The target was the large subunit of bacterial 2-oxoglutarate carboxylase.

Target sequence: MATEVTVPMVGKIVNVLCKVGDKVAEDDQIATLEAMKMEMPIPAPTGGVIKEILVSAGQEVDADQVLAIIE

Starting nanobody, numbered sequentially along the chain: QVQLVESGGGLVQAGGSLRLSCAASGLTFIIYLMGWFRQAPGKEREFVAAIDWNGIRYYADSVKGRFTISRDNSKNTQYLQMNSLKPEDTAVYYCAAILESEKNSPEGFPYWGQGTQVTVSS

Predicted starting complex, target first:
Amino acid sequence: MATEVTVPMVGKIVNVLCKVGDKVAEDDQIATLEAMKMEMPIPAPTGGVIKEILVSAGQEVDADQVLAIIE
Amino acid sequence: QVQLVESGGGLVQAGGSLRLSCAASGLTFIIYLMGWFRQAPGKEREFVAAIDWNGIRYYADSVKGRFTISRDNSKNTQYLQMNSLKPEDTAVYYCAAILESEKNSPEGFPYWGQGTQVTVSS
Repeated sequence: MATEVTVPMVGKIVNVLCKVGDKVAEDDQIATLEAMKMEMPIPAPTGGVIKEILVSAGQEVDADQVLAIIE
Repeated sequence: QVQLVESGGGLVQAGGSLRLSCAASGLTFIIYLMGWFRQAPGKEREFVAAIDWNGIRYYADSVKGRFTISRDNSKNTQYLQMNSLKPEDTAVYYCAAILESEKNSPEGFPYWGQGTQVTVSS
């Protein structure tokens, strides 16, 4: 069952801290979002393996946009 | 459209704990994201923690493992449990919210409380 990692608010992706194939635990940082000139870590909502990464550093994103998929 | 009221701030010794509350009230609103920010004297406001409508919790690295954000859906209230407090945590803590109707606003959080002072003495 796939789990989507989503963006909590409008902003820009500063870093993507994982790659396809990485094993992550719940709450591991997946990415860093810049919003309001502040950085917000984006966590894995569940443990699993990163199956897809759908954003790149520097990309502007909207709320609820999917960053990655964990299985 | 929504008013945010913080409570629970105060003076505490290092290693101690405090729980902040933020209640949202007003007419017909749906909260999309609620969060806490803080500002120490002479510093820029910084992100502390947030919780989204799916219950995903977000934490600044400086507080992860020590602070826990939660919410009570029936009261439109969020809480910040602050444990293992350090003098560096001294700041005015602000509650902020984004409503569903404004979730894609580029300005970020449009609603803010007036702040509650947290002072951690050594």

All structures and effects on binding described here were computed, not measured in the lab.

The first step swapped the binder's Ser105 to Asn and Phe109 to Tyr, both in CDR3, and computed binding went down sharply. Phe109 had rested against the target's Met9 and Met36, whereas Tyr only grazed Met36. Position 105 brushed the target's Val10 either way. A hydroxyl may have been unwelcome between the greasy methionines, though the paired swaps left the cause open.

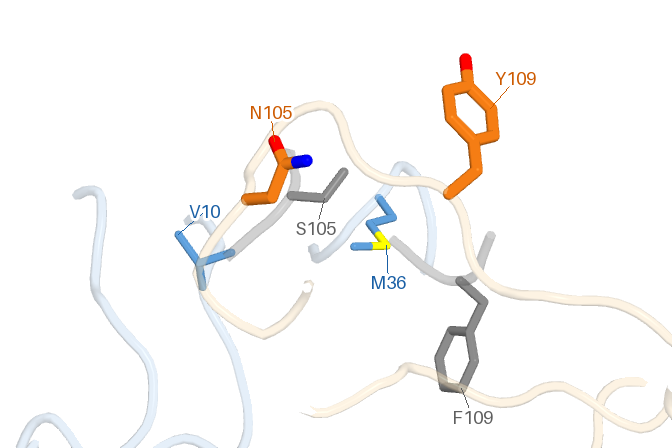
Phe109 to Tyr and Ser105 to Asn near the target's Val10 and Met36, with the old binder laid onto the new pose, old side chains gray, new ones orange and target residues blue. Throughout, dashed lines are the polar contacts of just the one model drawn; the discussion ignores those that don't recur across predictions.

Leu33 to Asn in CDR1, together with Lys103 to Leu in CDR3, was predicted to weaken binding greatly. In the baseline, still the starting design, Leu33 lay against the target's Pro8 and Met9, while Lys103 touched its Ala63 and formed a salt bridge with its Asp64. The swaps removed a hydrophobic side chain and a complementary charge, but the variant could not be placed reliably, so its contacts were unknown.

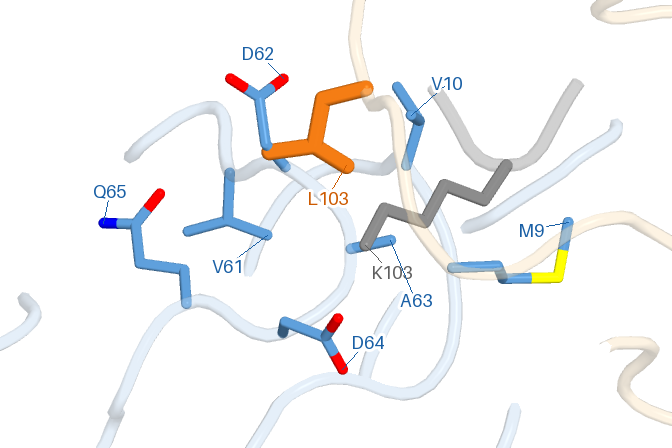
Lys103 to Leu, with the variant laid onto the earlier pose beside the target's Met9, Val10 and Val61 through Gln65.

With Ile30 to Ser in CDR1, the nanobody was predicted to bind far worse. Neither residue held a lasting contact with the target. Nearby, however, the binder's Tyr32 lost its packing against the target's Ala63 and Asp64 and its hydrogen bond to the Asp64 side chain, while a few contacts formed elsewhere. Ile30 may have supported the shape of the loop.

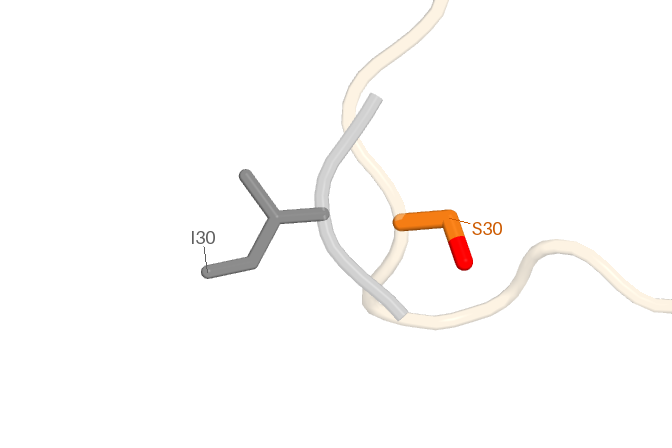
Ile30 to Ser, with no target residue close enough to draw.

Next came Leu33 to Val in CDR1 and Tyr59 to Trp in CDR2, and computed binding went down. The shorter Val still reached the target's Pro8 but gave up Met9, while Trp, like Tyr, only skimmed the target's Pro41. Lost methionine packing was a plausible cost, but either swap could have contributed.

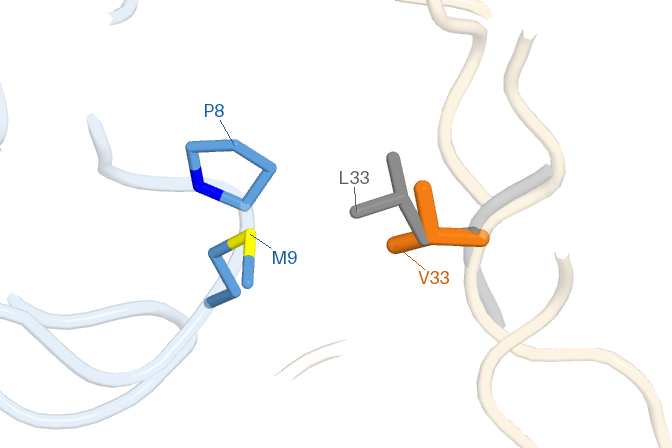
Leu33 to Val beside the target's Pro8 and Met9.

Swapping Tyr32 to Leu and Tyr59 to Arg gave a design predicted to bind much worse. Tyr32 had packed against the target's Ala63 and Asp64 and hydrogen-bonded to the latter's backbone and side chain. Leu, which has no polar group, merely brushed the target's Pro8. The binder's Leu33 also came away from the target's Met9, and its Phe37 from the target's Met36. Arg59 gained a salt bridge to the target's Asp27, which apparently did not offset the losses.

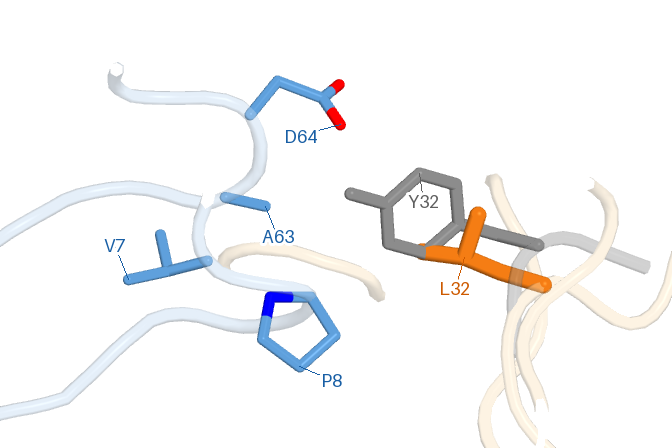
Tyr32 to Leu among the target's Val7, Pro8, Ala63 and Asp64.

Tyr58 to His in CDR2 was predicted to weaken binding. Tyr had covered the target's Pro8, Ile42 and Pro43. His kept the prolines and added a hydrogen bond to the backbone of the target's Pro41, but lost Ile42. This nonpolar patch seemed to value the larger ring over the new polar contact.

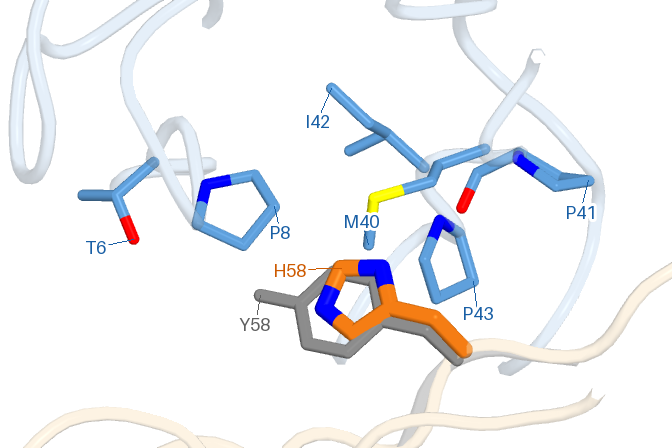
Tyr58 to His with the target's Thr6, Pro8 and Met40 through Pro43.

After Ile98 to Val in CDR3, computed binding fell steeply. Ile had leaned on the target's Met9, and Val, one carbon smaller, had no persistent contact with the target. Even this conservative swap probably left the methionine too poorly covered.

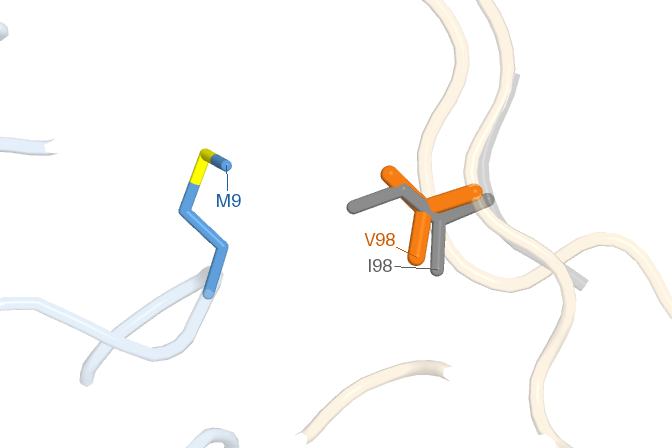
Ile98 to Val next to the target's Met9.

Tyr59 to Trp, now on its own, was predicted to bind worse than the baseline. Tyr had grazed the target's Pro41, and Trp added only a glancing touch on its Asp27, so the contacts did not explain the drop. The result did mean that the earlier loss with Val33 and Trp59 could not be pinned on Val alone.

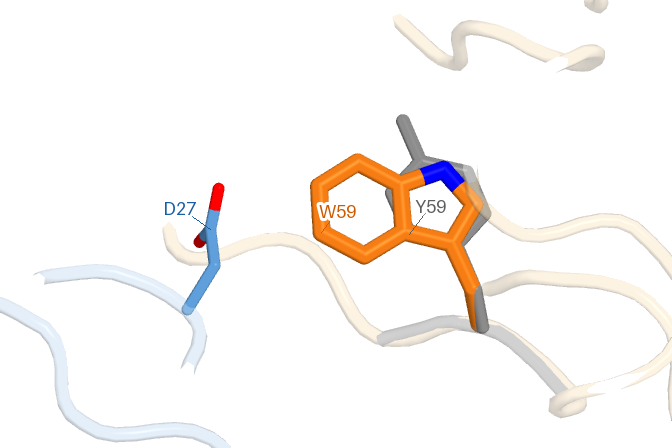
Tyr59 to Trp near the target's Asp27.

The next step, Gly108 to Ala in CDR3, was predicted to weaken binding severely. Gly had sat lightly against the target's Met9 and Met36. Ala lost that contact, and the binder's neighboring Phe109 stopped packing against Met9. The added methyl group, or the loss of backbone angles open to glycine, may have pushed the ring out of place.

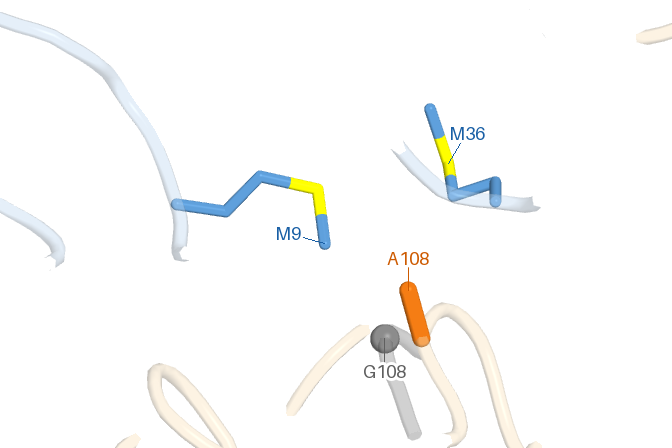
Gly108 to Ala with the target's Met9 and Met36.

Ser105 to Arg left computed binding about the same. Both residues only skimmed the target's Val10. Tolerance of so large a change suggested that this side chain faced mostly solvent, and hinted that Tyr109 had been the costlier swap in the first step.

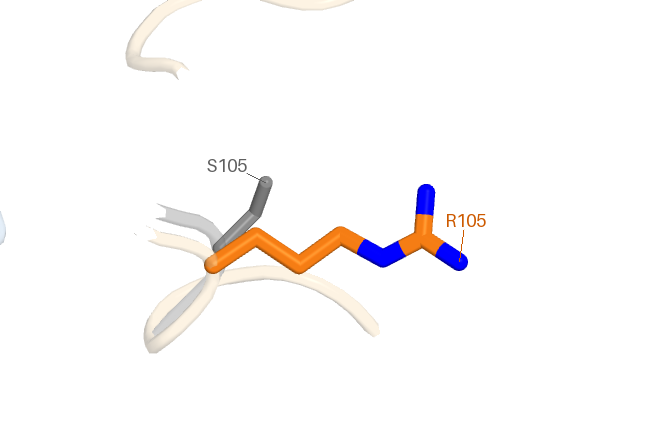
Ser105 to Arg, with no target residue within drawing range.

With Phe109 to Asp, computed binding dropped a long way. The ring's packing against the target's Met9 and Met36 disappeared, and Asp found no stable partner. Taken with the Tyr variant, this suggested that the methionines wanted a wholly nonpolar side chain here.

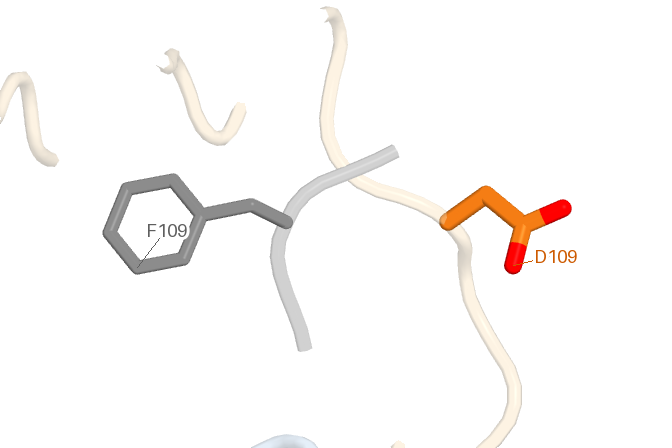
Phe109 to Asp, with the old binder laid onto the new pose and no target residue near enough to draw.

Phe29 to Ser in CDR1, combined with Pro106 to Arg in CDR3, was predicted to strengthen binding. Pro had only brushed the target's Val10, whereas Arg packed against it and formed salt bridges with the target's Glu60 and Asp62. The binder's Tyr58 also picked up the target's Met40. Position 29 had no lasting contact before or after, so a long, positive side chain beside an acidic patch was the likelier explanation, although neither swap was tested alone. Both were carried into the new baseline.

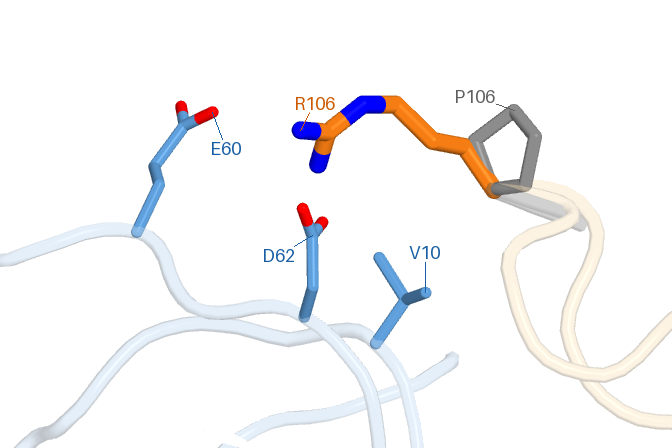
Pro106 to Arg with the target's Val10, Glu60 and Asp62.

On that background, Pro110 to Gly in CDR3 made no real difference to predicted binding. Neither residue engaged the target, and the loop apparently did not depend on proline's rigidity there. The baseline kept Pro.

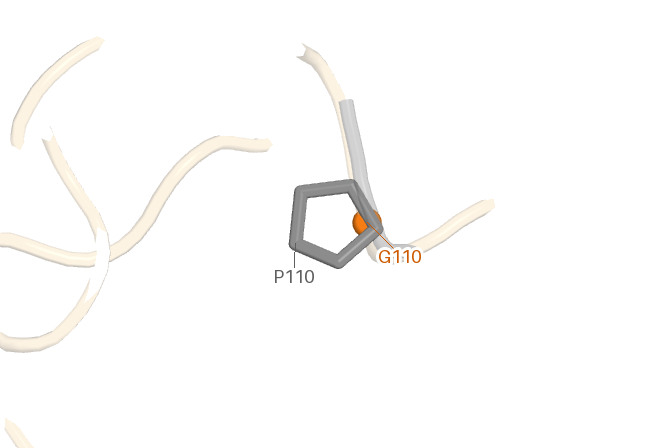
Pro110 to Gly, with no target residue close enough to show.

Leu33 to Ile sent computed binding down. Leu had packed against the target's Pro8 and Met9, but Ile made only faint contact with Pro8. Since the two are the same size, shape was the likely issue: Ile, like Val, branches next to the backbone, and neither reached Met9.

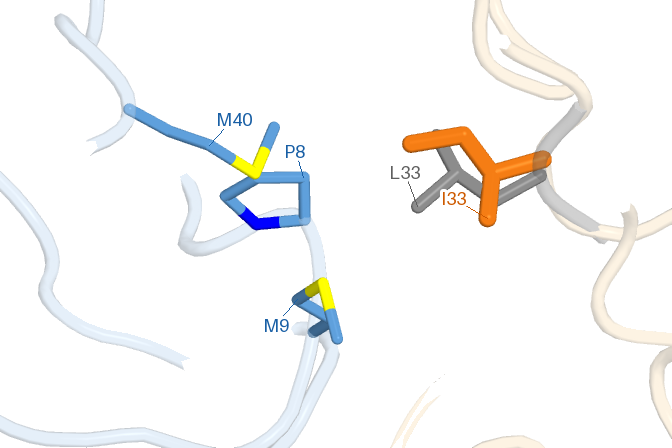
Leu33 to Ile beside the target's Pro8, Met9 and Met40.

With Trp53 to Arg in CDR2, the design was predicted to bind better. Trp had made no consistent contact, while Arg formed a salt bridge with the target's Asp64. The binder's Tyr32 also gained a hydrogen bond to the backbone of the target's Pro8. The binder's Glu100 ended up near Asp64, a like-charge pairing that the gains seemed to outweigh. Arg53 joined the baseline.

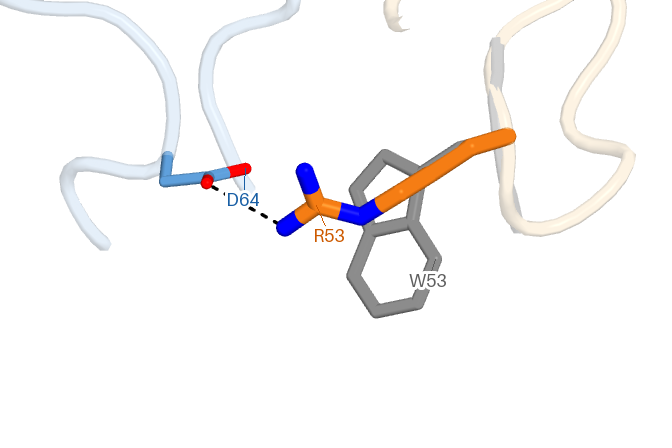
Trp53 to Arg next to the target's Asp64.

Ser29 to Asp was predicted to bind about as well as the baseline. The position stayed out of the interface with either residue, so the added charge presumably had little to act on. Ser was retained.

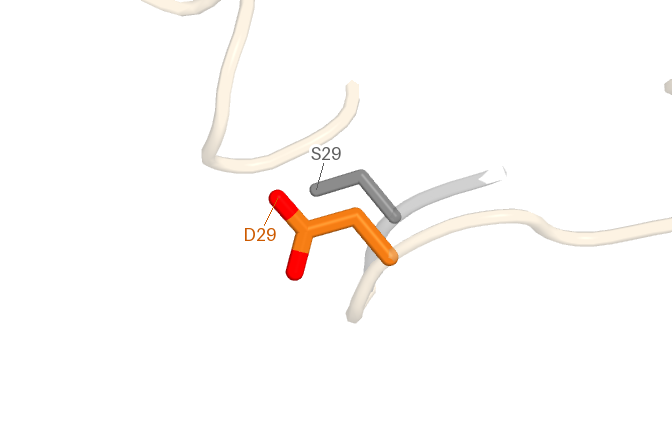
Ser29 to Asp, with no target residue near enough to appear.

Tyr32 to His in CDR1 raised computed binding, and the swap was kept. His preserved the hydrogen bond to the backbone of the target's Pro8 but gave up Tyr's packing against Pro8, Ala63 and Asp64, along with its hydrogen bonds to Asp64. The contacts alone did not account for the gain. Possibly the smaller ring left more room around the target's Asp64 for the binder's Arg53 and Lys103.

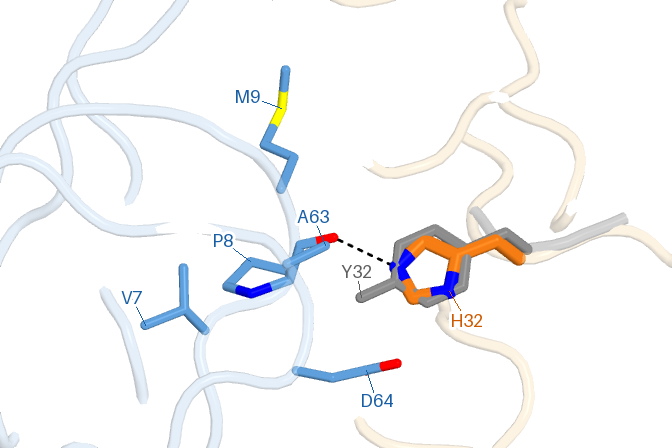
Tyr32 to His among the target's Val7, Pro8, Met9, Ala63 and Asp64.

The best design overall carried Phe29 to Ser, Tyr32 to His, Trp53 to Arg and Pro106 to Arg. It was predicted to bind far better than the starting nanobody, and its interface was modelled with confidence.

Final sequence: QVQLVESGGGLVQAGGSLRLSCAASGLTSIIHLMGWFRQAPGKEREFVAAIDRNGIRYYADSVKGRFTISRDNSKNTQYLQMNSLKPEDTAVYYCAAILESEKNSREGFPYWGQGTQVTVSS

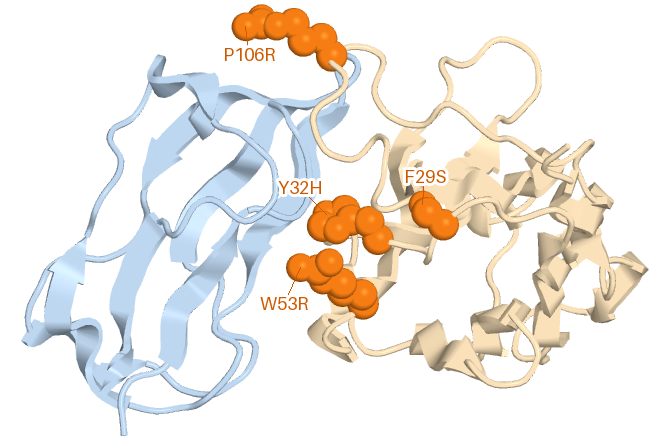
The whole final complex, with the target pale blue, the binder pale orange and the side chains that differ from the start as orange spheres.

For this target, the predictions favored a closely fitted hydrophobic core. The binder's Leu33, Ile98 and Phe109 surrounded the target's Met9, with Phe109 also reaching its Met36, and Gly108 seemed to help seat that ring. The framework residues Phe37, Phe47 and Trp112 covered the target's Met36, Met38 and Met40 between them, though they were never varied. In CDR2, Tyr58 supplied a large ring for the target's Pro8, Ile42 and Pro43, and Ile56 met its Pro45.

Around that core, the predictions favored positive charge facing the target's acidic loop, with the binder's Arg53 and Lys103 both paired with the target's Asp64. Arg106 fitted the same pattern with less certainty, since it arrived with another swap and its salt bridges were not among the final model's contacts. At binder position 32, they favored a ring able to hydrogen-bond to the target's Pro8 backbone, with His ahead of Tyr once Arg53 was present.

They disfavored shortening, rebranching or adding polarity to the side chains around the target's Met9, as well as Ser at binder position 30, His at 58, Trp at 59 and Ala at 108. Binder positions 29, 105 and 110 looked more forgiving, but Ile30 showed that a residue without target contacts was not automatically safe to change.